Side-chain swaps in a nanobody against a bacterial BMC domain protein

The target, a bacterial BMC domain protein: MNEALGMIETKGLVGSIEAADAMVKAANVTLVGKEHVGGGLVTVLVRGDVGAVKAATDAGAAAAQRVGELLSVHVIPRPHTEVETILPKNK

The starting binder, a nanobody of 116 residues: QLQLVESGGGLVQAGGSMRLSCAASGSVSEYIDGWHRQAPGKQRELVAAISDDSAEYDDSVKGRFTISRDNTKNTVYLQMNSLKVEDTAVYYCARLVIGPGSRRYWGQGTQVTVSS

Co-folded model of the target and the binder:
């Protein structure tokens, strides 16, 4: 459902696209956002159950490394409700 | 259902210009578009990508290719200038959909042939 949050940060849009594609192919997750945070850094976000998010981020990280520069990978298994208010989504 | 249809490919002399178009059918709220190419015997490679925030290019096409989009026509363009024989490939547009139904959608491709 909507519990875990996965994040992959890359340098550049290309790495983020390939990471995102790999994530949604590898597990039952949904892309919920993309943030361009300046300096050429791009973060893509997925949601799903914690097992799916972990599998997706593993695959996405590998994809990002093959085509570009992977900066960070994070999984938040149970994000607090307050995390929802800072995500790039509207309401 | 999202569908992507490329057009504008063909034969062009080296040094020439060509504009590819990719018409998307279907409506989504957030997406990232890209143009990829696949030369004979090579893997498909991303040459340009565009989001609402930025556009990026592979080093081999920087300064020669420009990606743009017209959201009112739901169309993505690739302007290719100063074409080289090594730009010969099948060019594919792709759209990465964010939100429900998230995945990357592909067009069928359009051949670009650059002759010397």
């Amino acid at each position: 459902m909507n519990e875990a949050l996965g994040m992959i940060e890359t340098k550049g849009l290309v790495g983020s696209i390939e990471a995102a594609d790999a994530m949604v192919k590898a597990a039952n997750v949904t892309l919920v956002g993309k943030e361009h945070v300046g300096g050429g850094l791009v973060t893509v976000l997925v949601r799903g159950d914690v097992g799916a998010v972990k599998a997706a981020t593993d695959a996405g990280a590998a994809a990002a490394q093959r085509v570009g520069e992977l900066l960070s990978v994070h999984v938040i298994p149970r994000p607090h409700t307050e995390v929802e208010t800072i995500l790039p989504k509207n309401k | 259902q999202l569908q992507l249809v490329e057009s504008g490919g063909g034969l062009v002399q080296a040094g020439g210009s060509m504009r590819l178009s990719c018409a998307a059918s279907g409506s989504v709220s957030e997406y990232i578009d890209g143009w990829h190419r696949q030369a004979p015997g090579k893997q498909r490679e991303l040459v340009a990508a565009i989001s609402d925030d930025s556009a990026e290019y592979d080093d081999s096409v920087k300064g020669r290719f420009t990606i743009s989009r017209d959201n009112t026509k739901n169309t993505v363009y690739l302007q290719m200038n100063s074409l080289k024989v090594e730009d010969t490939a099948v060019y594919y547009c792709a759209r990465l959909v964010i939100g429900p139904g998230s995945r990357r959608y592909w067009g069928q491709g359009t051949q670009v042939t650059v002759s010397s």

The site spans a target helix, from L13 to V24, and neighboring strands that include L31 to H36. The binder's CDR2 lies against target L13 and H36, while its CDR3 reaches from I17, E18, A20 and D21 on the helix to L31 on a strand. Binder I32 in CDR1 touches both helix and strand, and framework L46 rests on target V14. Numbering is sequential along each chain and follows no antibody scheme.

All structures and outcomes here are predictions of a structural model, plausible but untested by experiment. Each step alters the template, meaning the best design so far, and is judged against it.

For the L96Y variant, the predicted strength of binding shrinks greatly. Binder L96, in CDR3, sits among target I17, A20 and L31, where helix meets strand. With tyrosine the model finds no reliable pose, which suggests that this nonpolar hollow cannot take a larger ring with a polar tip.

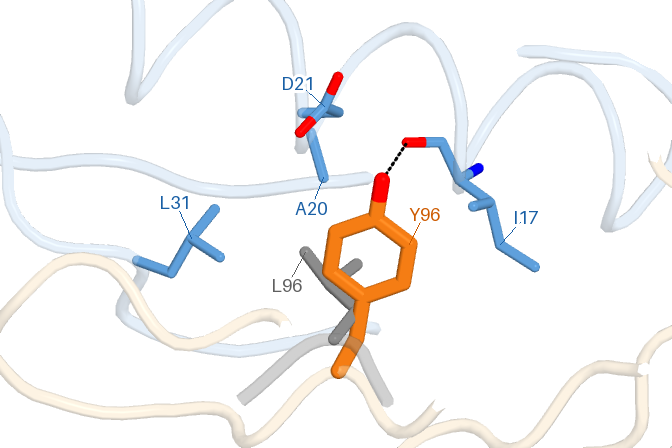
L96Y beside target I17, A20, D21 and L31, with the old side chain gray, the new one orange and target residues blue. Throughout, dashed lines are the polar contacts of just the one model drawn; the text goes by what most predictions agree on, which may be fewer bonds.

E56I, set against the template, is computed to bind far more weakly. Binder E56, in CDR2, lies against target G12 and L13 and hydrogen-bonds to the L13 backbone. An isoleucine side chain cannot make that bond, a possible reason why the variant has no dependable placement.

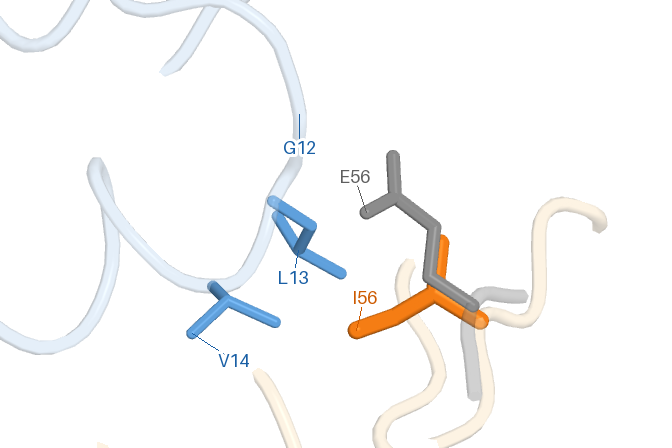
E56I with target G12, L13 and V14.

Under S102Y, modelled binding to the target is much worse. Binder S102, in CDR3, touches target L31 and hydrogen-bonds to its backbone. The variant's pose is uncertain, but tyrosine probably holds its hydroxyl too far out to replace that of serine.

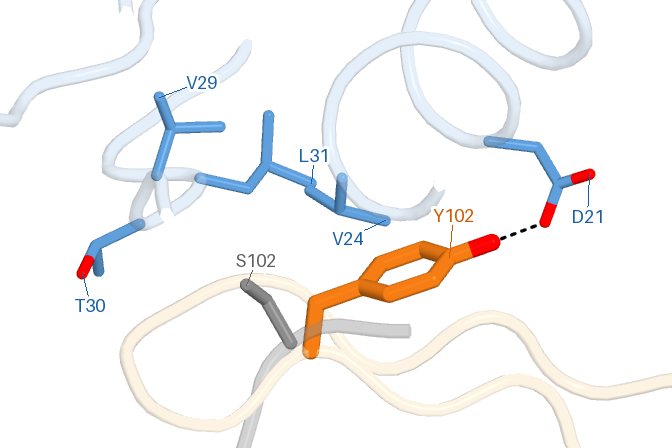
S102Y with target D21, V24, T30 and L31.

In the R104N variant, the predicted bond with the target is weaker than in the template. Binder R104, in CDR3, forms salt bridges with target E18 and D21, though it also lies near the like charge of K25. Asparagine touches and hydrogen-bonds to D21, and packing shifts elsewhere. Losing the salt bridges is the likeliest cost.

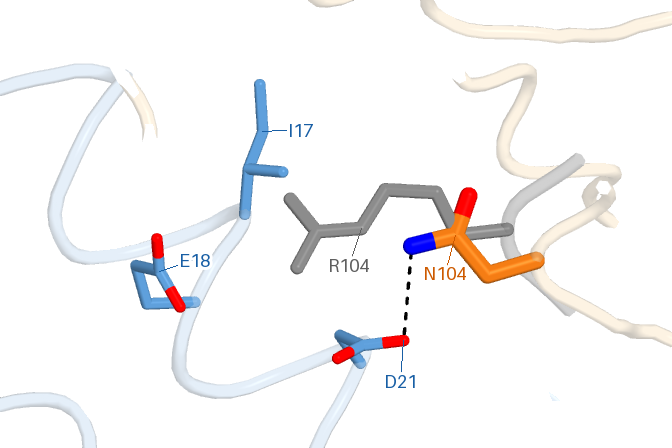
R104N with target I17, E18 and D21.

Once I98F is introduced, the nanobody is expected to become a tighter binder. In CDR3, I98 touches target L31 and V32, whereas phenylalanine lies along L31, G33 and K34. A flat ring may suit the surface left open by glycine, although a new salt bridge from binder E30 to target K34 could also contribute. F98 enters the template.

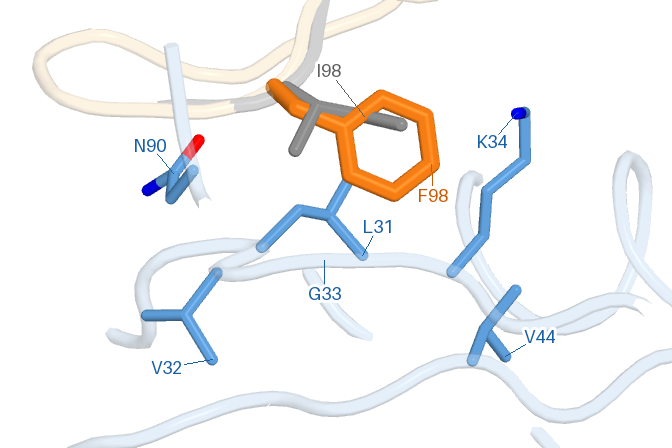
I98F with target L31, V32, G33, K34 and V44.

For the L96W variant, the computed strength of binding falls steeply. Leucine's fit against target I17, A20 and L31 gives way to an unsettled pose. As with tyrosine, the ring is probably too bulky.

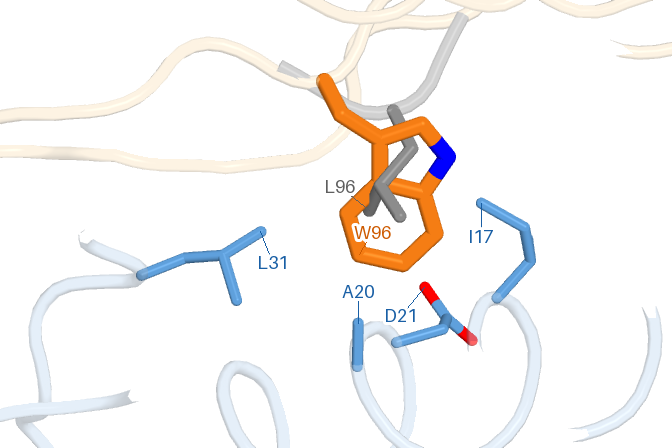
L96W with target I17, A20, D21 and L31.

L96K, compared with the template, is far weaker in predicted binding. No trustworthy pose emerges here either. Lysine is flexible, but it would bring a charge among target I17, A20 and L31, so the position seems sensitive to polarity as well as size.

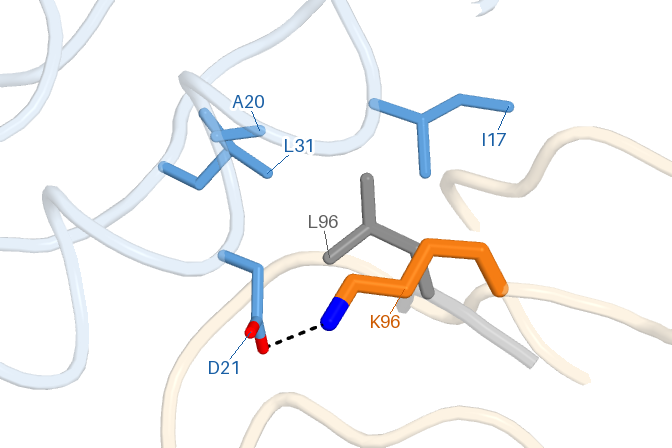
L96K with target I17, A20, D21 and L31.

Under E30D/G101D, predicted binding is better. In CDR1, the shorter D30 keeps the salt bridge to target K34, while position 101 in CDR3 has no lasting target contact before or after. Binder F98 gains contact with target V44, and binder I32 leaves target L13. Neither swap can be credited alone, and both join the template.

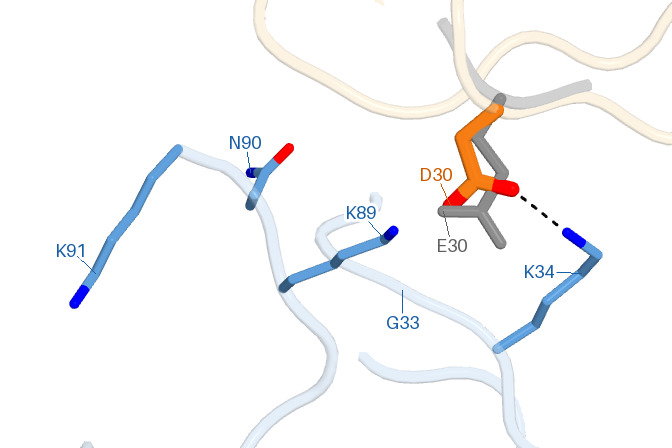
E30D with target G33, K34, K89, N90 and K91.

In the R104V variant, the modelled hold on the target is far weaker than in the template. Valine still touches target D21 but offers no charge to it or to E18, which probably explains much of the loss. Binder S51 also loses a hydrogen bond to target H36, and binder F98 parts from target V44.

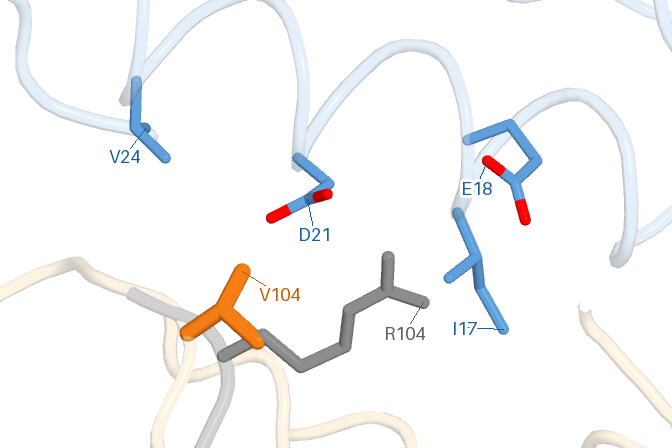
R104V with target I17, E18, D21 and V24.

Once E56R/G99Y is introduced, the nanobody is predicted to bind much more weakly. In the template, binder E56 bonds to the backbone of target L13, and G99 in CDR3 pairs backbone to backbone with target L31. The variant cannot be placed with confidence. Reversing the charge, enlarging the glycine, or both could be responsible.

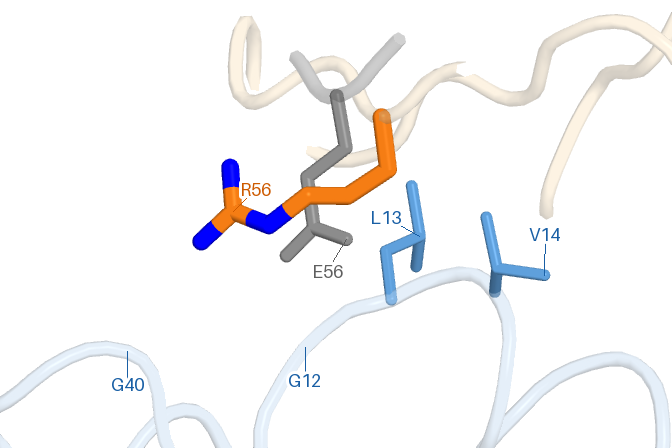
E56R with target G12, L13, V14 and G40.

For R104N on the present template, the expected strength of binding drops sharply. A hydrogen bond to target D21 again replaces the salt bridges, and binder F98 loses target V44. Binder I32 and L46 gain contact with target L13 and I17 respectively, apparently too little to compensate.

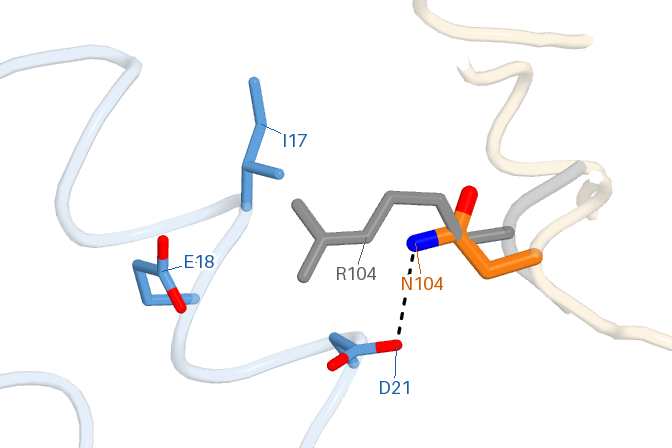
R104N with target I17, E18 and D21.

F98L, against the template, is computed to bind more weakly. Leucine keeps the contacts with target L31, G33 and K34 but does not reach V44. It is nonpolar like phenylalanine, yet presumably covers the strand less fully.

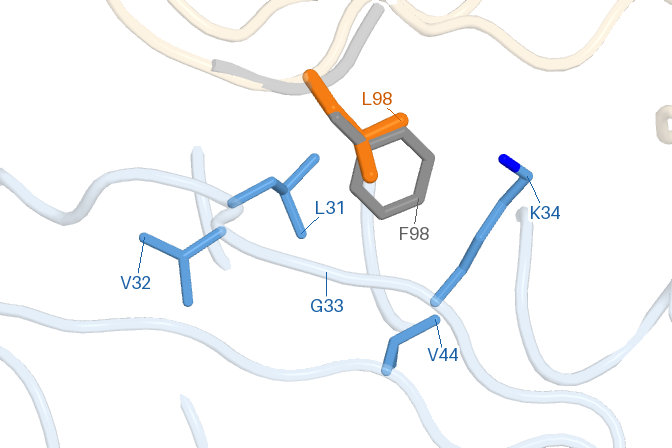
F98L with target L31, G33, K34 and V44.

Under F98P, modelled binding is far worse. Of the ring's partners on the target, proline retains only L31, giving up G33, K34 and V44, and binder L96 also loses target I17. Proline offers less surface, and its constrained backbone may reshape the loop.

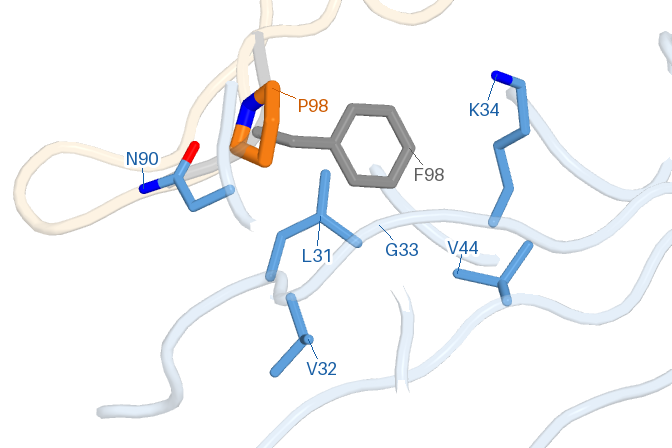
F98P with target L31, G33, K34 and V44.

In the S54I variant, the predicted association is stronger than in the template. Binder S54, in CDR2, only grazes target L13 and H36, whereas isoleucine settles against H36. The larger nonpolar side chain seems to turn a loose edge into useful packing on the histidine. I54 is carried forward.

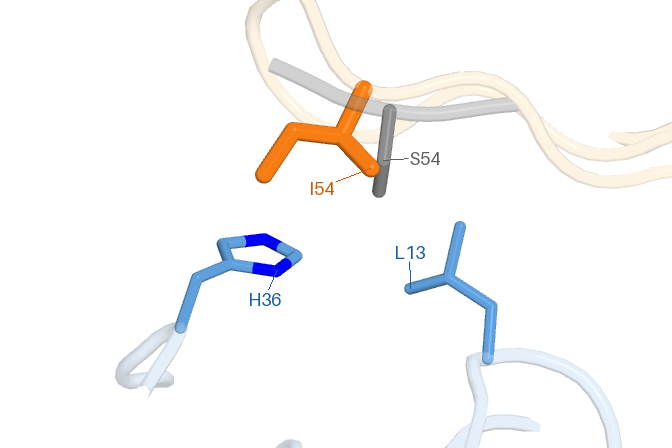
S54I with target L13 and H36.

Once S29T is introduced, the nanobody is expected to bind about as tightly as before. Binder S29, in CDR1, touches target K91 and hydrogen-bonds to its backbone. Threonine keeps the contact without the bond, which suggests that the bond is worth little. The template retains serine.

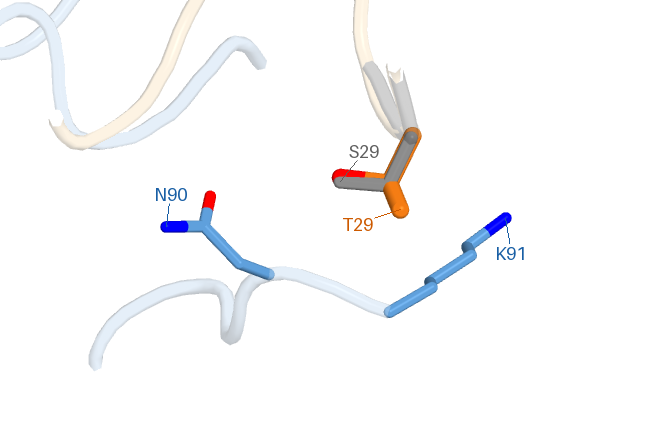
S29T with target N90 and K91.

For the S29D variant, the predicted strength of binding persists at about the same level. Aspartate loses the backbone bond and scarcely meets target K91, despite their opposite charges. K91 ends the chain shown and may be too mobile to serve as an anchor. The template is unchanged.

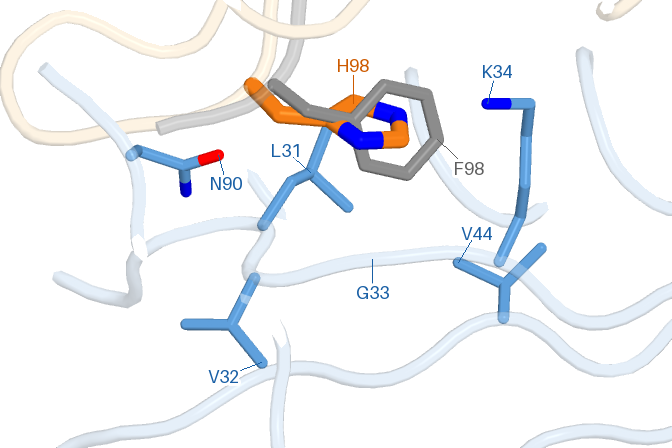
S29D with target N90 and K91.

E56Q/F98H, relative to the template, is far weaker in computed binding. Glutamine keeps the contacts with target G12 and L13 and adds packing and a backbone hydrogen bond at V14. Histidine touches target L31, G33 and K34, just as phenylalanine does in this template. The contacts therefore do not explain the loss. The missing charge at 56 or the more polar ring at 98 may matter, but neither is tested alone.

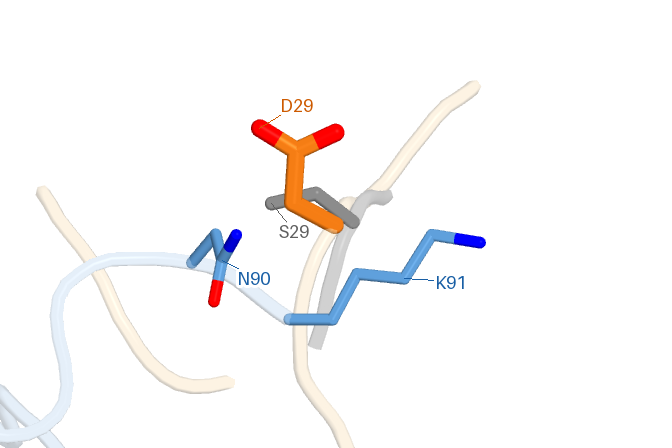
F98H with target L31, G33, K34 and V44.

Under R104K, predicted binding is worse. Lysine keeps the salt bridge to target E18 and still touches D21, but no longer pairs with its charge. Arginine's broad guanidinium group appears able to span the two acids in a way that a single amino group cannot.

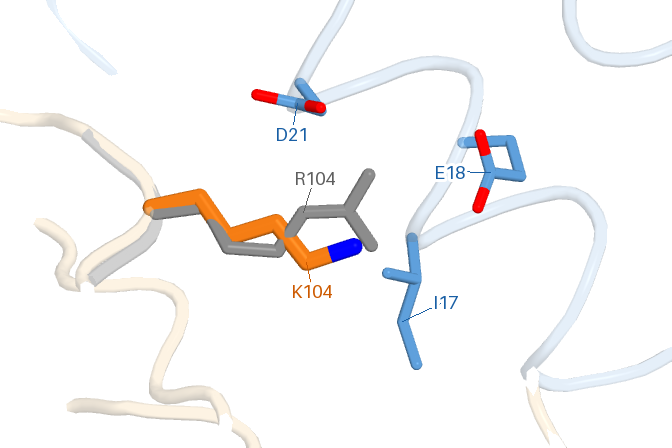
R104K with target I17, E18 and D21.

In the R104N variant of the template carrying I54, the modelled bond with the target is far weaker. Asparagine again touches and hydrogen-bonds to target D21 in place of the salt bridges. Target I17 gains contact with binder L46 and loses it with binder L96. The gains made elsewhere do not seem to make arginine dispensable.

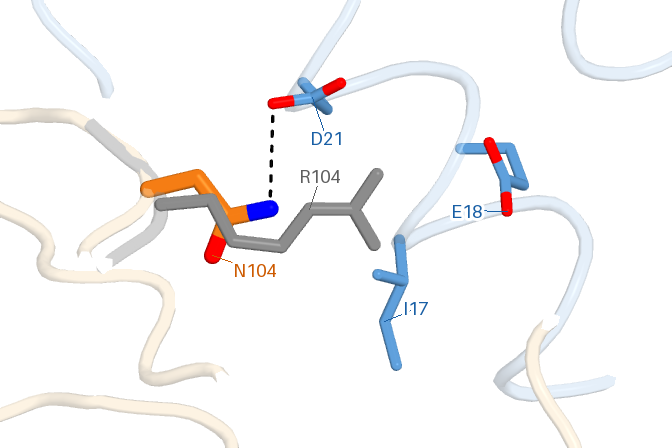
R104N with target I17, E18 and D21.

The best design in the series carries E30D/S54I/I98F/G101D. It is predicted to bind far better than the start, and its interface is modelled with confidence.

Its sequence: QLQLVESGGGLVQAGGSMRLSCAASGSVSDYIDGWHRQAPGKQRELVAAISDDIAEYDDSVKGRFTISRDNTKNTVYLQMNSLKVEDTAVYYCARLVFGPDSRRYWGQGTQVTVSS

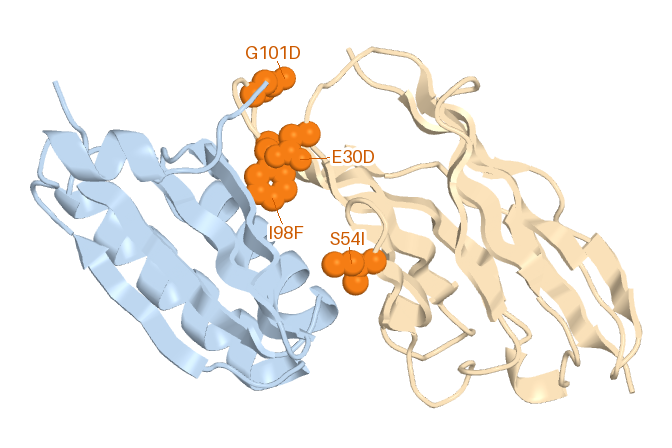
The whole final complex, with the target pale blue, the binder pale orange and the side chains that differ from the start as orange spheres.

The predictions favor a binder with a closely fitted nonpolar center. Leucine at 96 suits the hollow formed by target I17, A20 and L31, phenylalanine at 98 covers the target strand at L31, G33 and K34, and isoleucine at 54 adds packing on target H36. Around this center they favor specific polar partners: arginine at 104 for target E18 and D21, glutamate at 56 for the backbone of target L13, and serine at 102 for the backbone of target L31. Binder G99 also bonds to that backbone, and binder D30 pairs with target K34, though neither position is varied alone and the gain with D30 is shared with D101. Binder position 29 tolerates both threonine and aspartate.

The predictions disfavor aromatic bulk or lysine at 96, isoleucine at 56, tyrosine at 102, and smaller side chains at 98, especially proline, along with the pairs E56R/G99Y and E56Q/F98H. At 104 every replacement tried lowers predicted binding, even lysine, so the two acids on this helix appear to need arginine's shape as well as its charge.